A nanobody against a Phenylobacterium BON domain-containing protein, mutation by mutation

The target is a BON domain-containing protein from Phenylobacterium, and the binder is a nanobody; each chain is numbered from 1 in the order shown.

Target sequence: MPELAIYPISDLRIRVEVQDRLRHTPGLDASDIEVKVDHCEVRLGGVVWSDADALRAVAVAVAVDGVKRVKNTLLVQAKRGGMGTGFLAP

Starting nanobody: EVQLVESGGGQVETGGSLRLSCQASGSLSSLEFVAWFRQRPGKEREFVATIKISNDLITYGSSVKGRFTISRDNAKSTVYLQMNSLKPEDTAVYYCYAQSKYGASWGQGTQVTVSS

Folding the sequences together gives this model.
Amino acid sequence: MPELAIYPISDLRIRVEVQDRLRHTPGLDASDIEVKVDHCEVRLGGVVWSDADALRAVAVAVAVDGVKRVKNTLLVQAKRGGMGTGFLAP
Amino acid sequence: EVQLVESGGGQVETGGSLRLSCQASGSLSSLEFVAWFRQRPGKEREFVATIKISNDLITYGSSVKGRFTISRDNAKSTVYLQMNSLKPEDTAVYYCYAQSKYGASWGQGTQVTVSS
């Protein structure tokens, strides 16, 4: 039996709310962030453009009601001189 | 499981300063990051500041950037939030959060009230 939660939060609600908050976080490009939720553990994957952005994404997810912890598997890549996906030049 | 105890909250006038403390039950080196959140009256809990323990990478919420500073003291197993230039809109319960490889914990919260 899965553990009975004392709140009405489901993994689906958590996933949707995390995605929504990330999308509306000023200065964070969340377009390449993937959100998975399992037993109230949020896993963040995909790509962000700095370590600071990764930490900010984790903090945003932690703030969502019902989240037990956040596992950060984000790949940090750097943008160079513009928009879009890319790696930092050496 | 790490235990967290916040302190340093209280009442202060607009433009004043307060320093919040978050003392962890074990070494900070066992943590991935420590963060401050707050819940303003009638609002959802929101991000305030984070510090990544391995390299001191710091991120602030936009409403507090430039006014608040997060820092730590490893010898005291404590993370601080220095709050300067306080405004009435900073009135909230402030919560400390810490995450390790093995789990996560919230503190009980400390009230900060900024009067006009």

All structures and binding effects here are computed rather than measured, so experiments could turn out differently.

The first candidate has methionine in place of Gln99, in CDR3. It is predicted to bind worse than the starting design, which remains the current lead. In the lead, the Gln99 side chain hydrogen-bonds to the backbone of the target's Val70. The model finds no dependable placement for Met99, so its contacts can't be read. A likely reason is that methionine's nonpolar side chain can't replace that hydrogen bond.

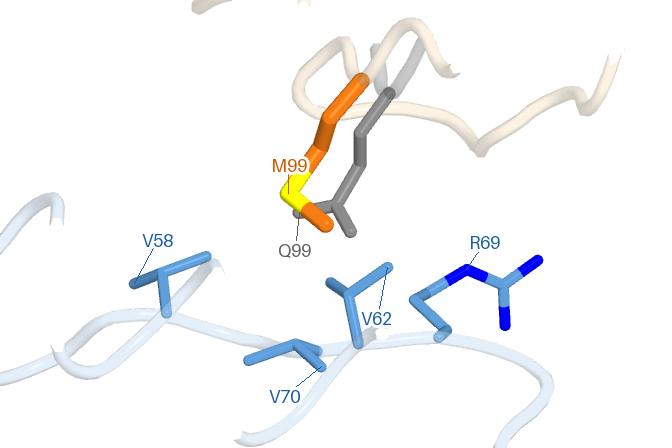
Close-up of methionine in place of Gln99, with the old side chain in gray, the new one in orange and the target's Val58, Val62, Arg69 and Val70 in blue. Dashes in these pictures mark polar contacts in a single prediction; some don't hold up in repeat predictions, and the text doesn't count them.

Next comes arginine in place of Thr50, in CDR2. This candidate is less likely to bind than the current lead, by the model, and the starting design stays in front. Thr50 is a small side chain resting against the target's Leu55. With Arg50 the model has no trustworthy pose to offer. Arginine is much larger and charged, which is probably a poor match for a spot facing a nonpolar leucine.

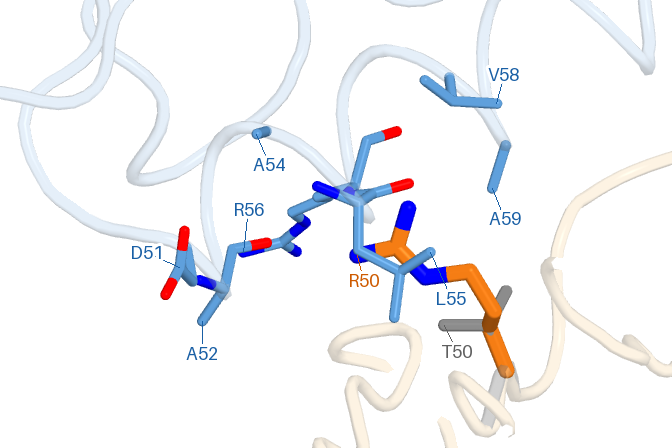
Arginine in place of Thr50, laid onto the earlier design's pose, near the target's Leu55, Arg56, Val58 and Ala59.

Another CDR2 candidate carries serine in place of Leu57. The modelled interface deteriorates, and the current lead is unchanged. Leu57 covers a small patch of the target made of Asp51, Ala52 and Leu55. The model can't place Ser57 there with any certainty. Serine is smaller and polar, so it presumably offers too little nonpolar surface to Ala52 and Leu55.

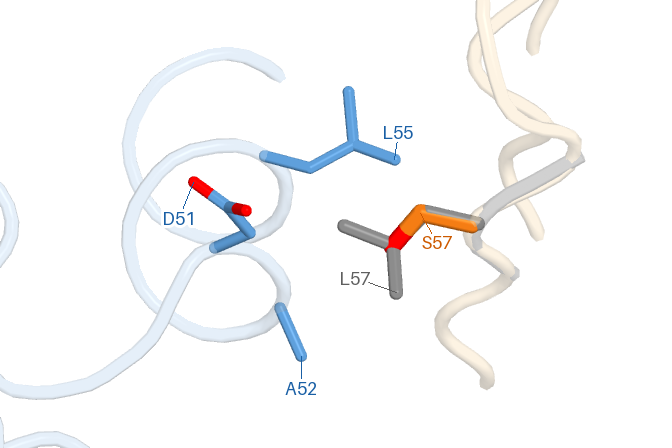
Serine in place of Leu57, laid onto the earlier design's pose, with the target's Asp51, Ala52 and Leu55.

The following candidate has tryptophan in place of Lys52, also in CDR2. Predicted affinity stays about where it was, so the starting design is kept. Lys52 lies along the target's Leu55, and Trp52 does the same. Around it, though, Leu57 loses its contact with the target's Ala52, and Thr59 loses its contact with the target's Arg56. Tryptophan's large nonpolar surface may suit Leu55, with those losses offsetting any benefit.

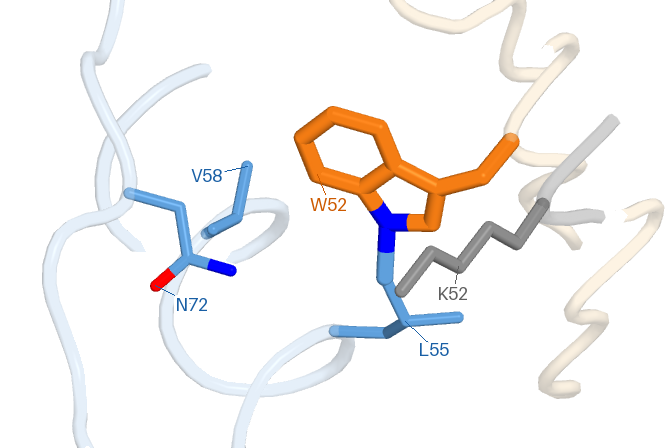
Close-up of tryptophan in place of Lys52, with the target's Leu55, Val58 and Asn72.

Three mutations arrive together in the next candidate: glycine in place of Asp56, lysine in place of Leu57 and valine in place of Gln99. It is predicted to bind worse than the current lead, which stays as it is. Asp56 has no lasting contact with the target, while Leu57 covers Asp51, Ala52 and Leu55, and Gln99 bonds to the Val70 backbone. None of the three new residues is placed reliably. Losing nonpolar contact at 57 and a hydrogen bond at 99 could both hurt, but the candidate can't say which mutation matters most.

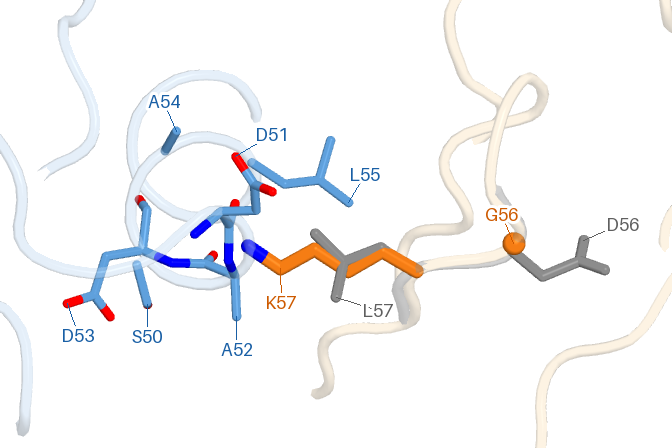
Lysine in place of Leu57 and glycine in place of Asp56, laid onto the earlier design's pose, near the target's Asp51, Ala52 and Leu55.

Now serine in place of Lys101, in CDR3. This candidate is predicted to bind far better, and it becomes the current lead, so Ser101 is carried forward. The visible contact doesn't change: before and after, the backbone of residue 101 hydrogen-bonds to the target's Arg69. What does change is the side chain. Lysine and Arg69 are both positively charged, so removing the lysine probably relieves a repulsion.

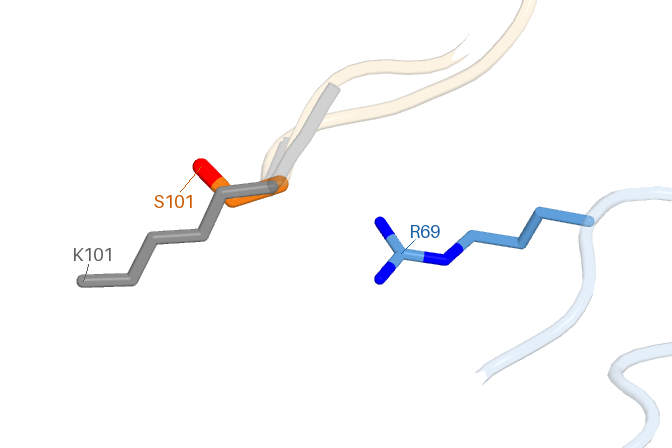
Close-up of serine in place of Lys101, with the target's Arg69.

The same position is tried again, with glutamate in place of Ser101. By the model, this candidate is about as likely to bind as the current lead, and Ser101 stays. The backbone hydrogen bond to the target's Arg69 is still there. A negative charge near an arginine might be expected to help, yet no added contact appears. Losing the lysine's positive charge seems to matter more than gaining a negative one.

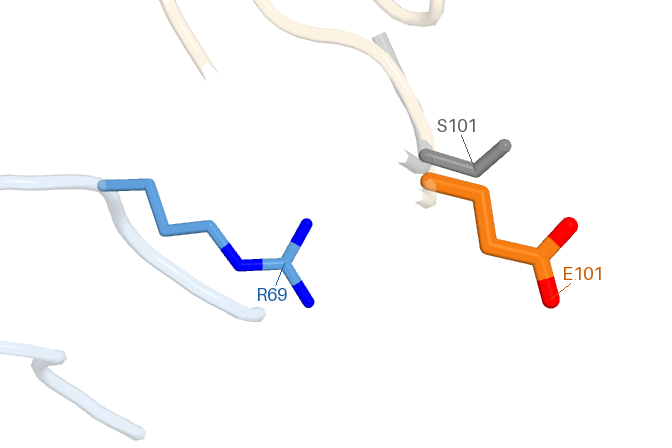
Close-up of glutamate in place of Ser101, with the target's Arg69.

A triple candidate follows, with isoleucine in place of Leu57, tyrosine in place of Ser101 and glutamine in place of Ala104. The modelled interface deteriorates badly, and the current lead holds. Ile57 still touches the target's Asp51 and Ala52 but not Leu55, and Thr59 loses Leu55 as well. Tyr101 has only slight contact with Arg69, without the backbone hydrogen bond. Gln104 does gain something, a side-chain hydrogen bond to the backbone of the target's Lys68, where Ala104 had little contact. That gain evidently doesn't make up for the rest, and the three effects can't be separated.

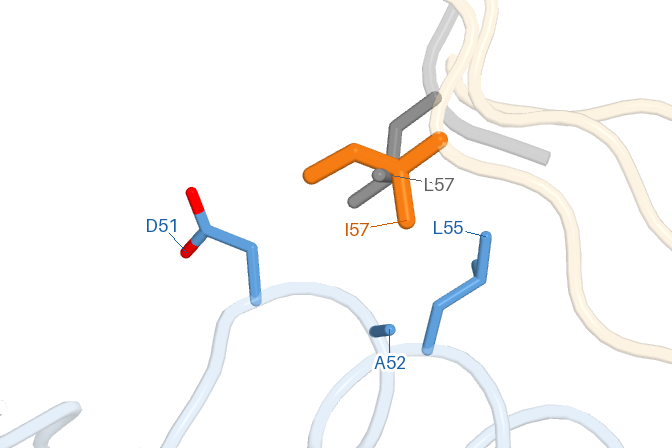
Close-up of isoleucine in place of Leu57, with the target's Asp51, Ala52 and Leu55.

Leucine in place of Gln99 is the next candidate. Predicted affinity decreases sharply, and Gln99 is retained in the current lead. As with methionine, the hydrogen bond from the side chain to the target's Val70 backbone has no replacement, and the model gives Leu99 no dependable position. The inference is the same: this spot appears to need a polar side chain, not simply a similar-sized one.

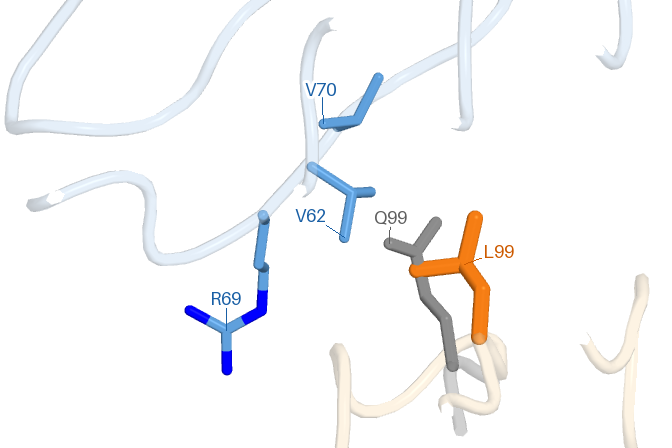
Close-up of leucine in place of Gln99, with the target's Val62, Arg69 and Val70.

Then tyrosine in place of Phe33 (CDR1), serine in place of Thr50 (CDR2) and serine in place of Tyr97 (CDR3) are combined. This candidate is far less likely to bind, by the model, and the current lead doesn't change. Phe33 rests against the target's Leu55 and Val58, Thr50 against Leu55, and Tyr97 against Val62. No new contact can be read with confidence. Each mutation makes its side chain more polar or smaller at a nonpolar surface, a plausible shared weakness, though none can be blamed individually.

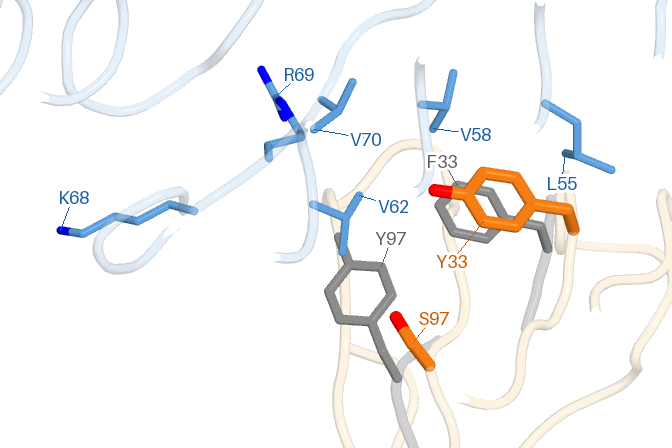
Close-up of tyrosine in place of Phe33 and serine in place of Tyr97, with the target's Leu55, Val58 and Val62 among the residues drawn.

Another three-part candidate has aspartate in place of Asn55 (CDR2), arginine in place of Tyr97 and serine in place of Tyr102 (both CDR3). It is predicted to bind better, and all three mutations are carried into the new current lead. Arg97 keeps touching the target's Val62 and adds side-chain hydrogen bonds to the backbones of Val62 and Val67. Position 55 has no lasting target contact either way, and Tyr102 gives up only a slight one with Arg69. Elsewhere, Phe33 reaches Val62, Thr50 reaches Ala59 and Thr59 hydrogen-bonds to Arg56, while Arg45 loses its backbone hydrogen bond to the target's Arg21. The new bonds of Arg97 may contribute, but the credit can't be divided.

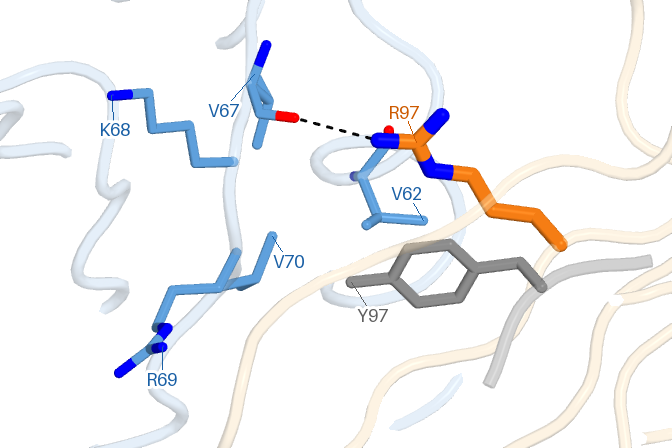
Close-up of arginine in place of Tyr97, with the target's Val62, Val67, Lys68, Arg69 and Val70.

Back in CDR2, a candidate puts glutamate in place of Leu57. It is predicted to bind much worse, so Leu57 stays in the current lead. The contacts alone would suggest otherwise: Glu57 still touches the target's Asp51, Ala52 and Leu55, and even gains a side-chain hydrogen bond to the Ala52 backbone. The likely cost is a charged group set against a largely nonpolar patch.

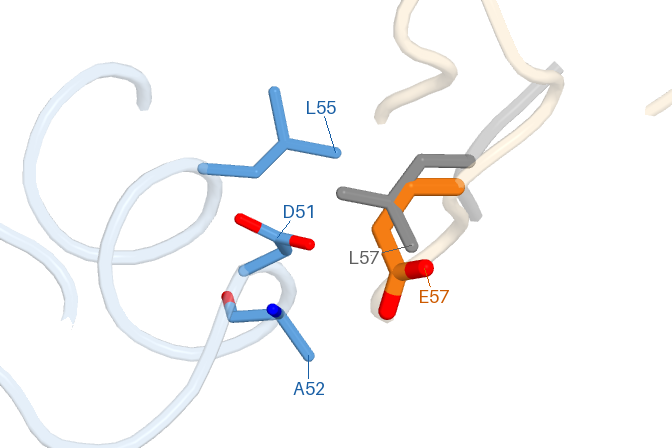
Close-up of glutamate in place of Leu57, with the target's Asp51, Ala52 and Leu55.

Isoleucine in place of Arg97 makes the next candidate. The modelled interface improves greatly, and Ile97 joins the current lead. The hydrogen bonds to the backbones of the target's Val62 and Val67 disappear. In exchange, Ile97 sits against both Val62 and Ala63. An uncharged, nonpolar side chain probably suits these two nonpolar residues better than arginine does, even at the price of those bonds.

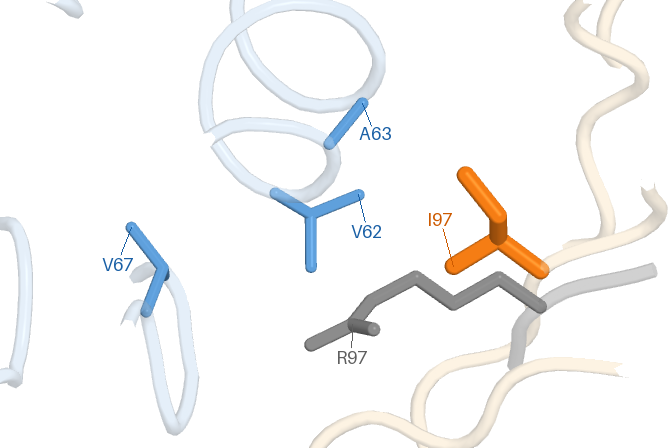
Close-up of isoleucine in place of Arg97, with the target's Val62, Ala63 and Val67.

Isoleucine is also tried in place of Lys52. Here predicted affinity decreases greatly, and Lys52 is kept. Ile52 still touches the target's Leu55, but Leu57 loses that same residue and Thr59 loses its hydrogen bond to Arg56. Those losses may account for part of the drop. They don't explain its size, since tryptophan here, tested in the starting design, also disturbed its neighbours and was roughly neutral.

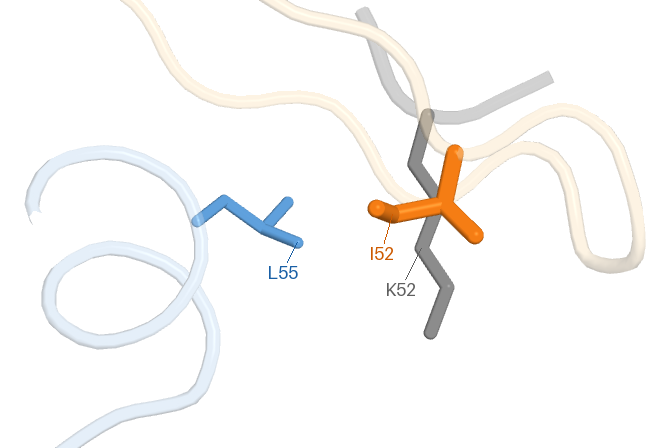
Close-up of isoleucine in place of Lys52, with the target's Leu55.

The next candidate combines histidine in place of Thr50, tryptophan in place of Ile97 and aspartate in place of Ser100. By the model it is far less likely to bind, and the current lead stands. Thr50 touches the target's Leu55 and Ala59, Ile97 touches Val62 and Ala63, and Ser100 has only slight contact with Arg69. None of the replacements settles into a reliable position. The bulk of histidine and tryptophan may be too much for these spots, but the mutations aren't tested separately.

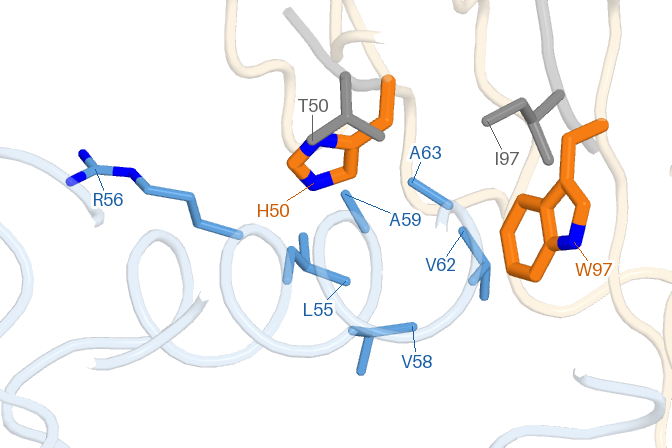
Close-up of histidine in place of Thr50 and tryptophan in place of Ile97, with the target's Leu55, Ala59, Val62 and Ala63 among the residues drawn.

Phenylalanine in place of Ala104, in CDR3, gives another candidate. It is predicted to bind far worse, and Ala104 remains. In the current lead, Ala104 and the target's Lys68 are joined by a hydrogen bond between their backbones. That bond can't be confirmed with Phe104, which has no dependable placement. The much larger side chain probably doesn't fit where the two backbones run so close.

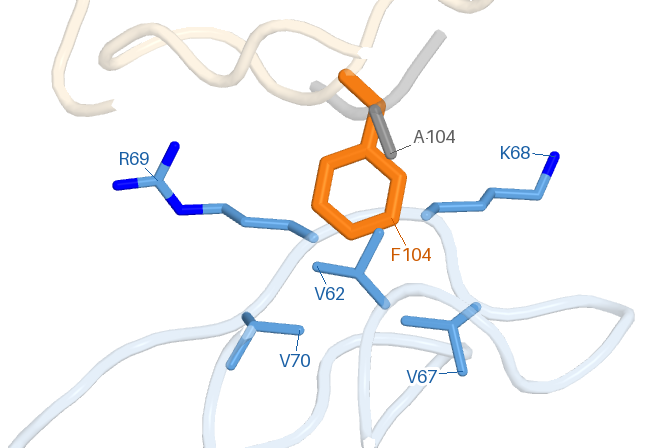
Close-up of phenylalanine in place of Ala104, with the target's Val62, Val67, Lys68, Arg69 and Val70.

The best design overall is therefore the starting nanobody with Asp55, Ile97, Ser101 and Ser102, and it is predicted to bind far better than the start.

Final nanobody: EVQLVESGGGQVETGGSLRLSCQASGSLSSLEFVAWFRQRPGKEREFVATIKISDDLITYGSSVKGRFTISRDNAKSTVYLQMNSLKPEDTAVYYCIAQSSSGASWGQGTQVTVSS

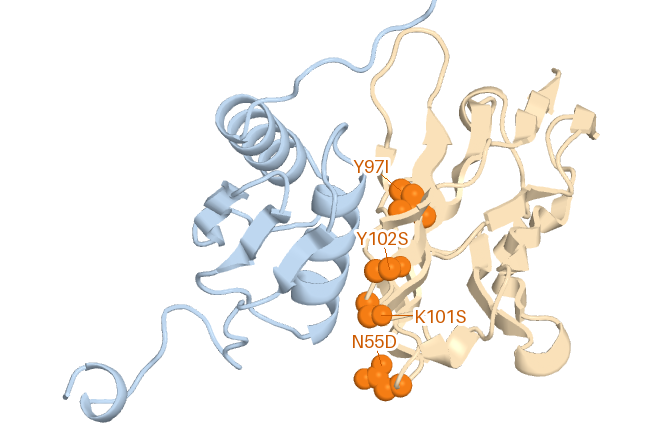
The whole final complex, with the target in pale blue, the binder in pale orange and the side chains that differ from the start as orange spheres.

What the predictions favor for this target is a nonpolar centre with a few well-placed polar contacts at its edge. In CDR2, keep leucine at 57 against the target's Asp51, Ala52 and Leu55: serine and glutamate each fail alone, while lysine and isoleucine appear only in losing combinations. Keep threonine at 50, since arginine alone does worse; serine and histidine there are tested only in company. Lysine at 52 is the safe choice, with tryptophan roughly neutral and isoleucine much worse for reasons that stay partly unclear.

In CDR3, position 97 wants a nonpolar side chain of moderate size facing the target's Val62 and Ala63. Isoleucine clearly beats arginine, while the evidence against serine and tryptophan is mixed with other mutations. Position 99 needs a side chain that can hydrogen-bond to the Val70 backbone, as glutamine does; methionine and leucine can't. At 101, avoid lysine beside the target's Arg69: serine and glutamate serve about equally well. At 104, stay small, because phenylalanine is heavily penalised next to Lys68.

Some points remain open. Asp55 and Ser102 came in together with Arg97, so their own value is unknown. Phe33, which lies against the target's Leu55, Val58 and Val62, looks worth keeping, but it was changed only alongside other residues. Phe37, Phe47 and Trp106 add nonpolar contact around the target's Ala59 and Ala63, and Thr59 hydrogen-bonds to Arg56; none of these four was tested. Finally, a contact that survives a mutation is no guarantee: Glu57 and Ile52 both still touch the target, and both are predicted to bind much worse.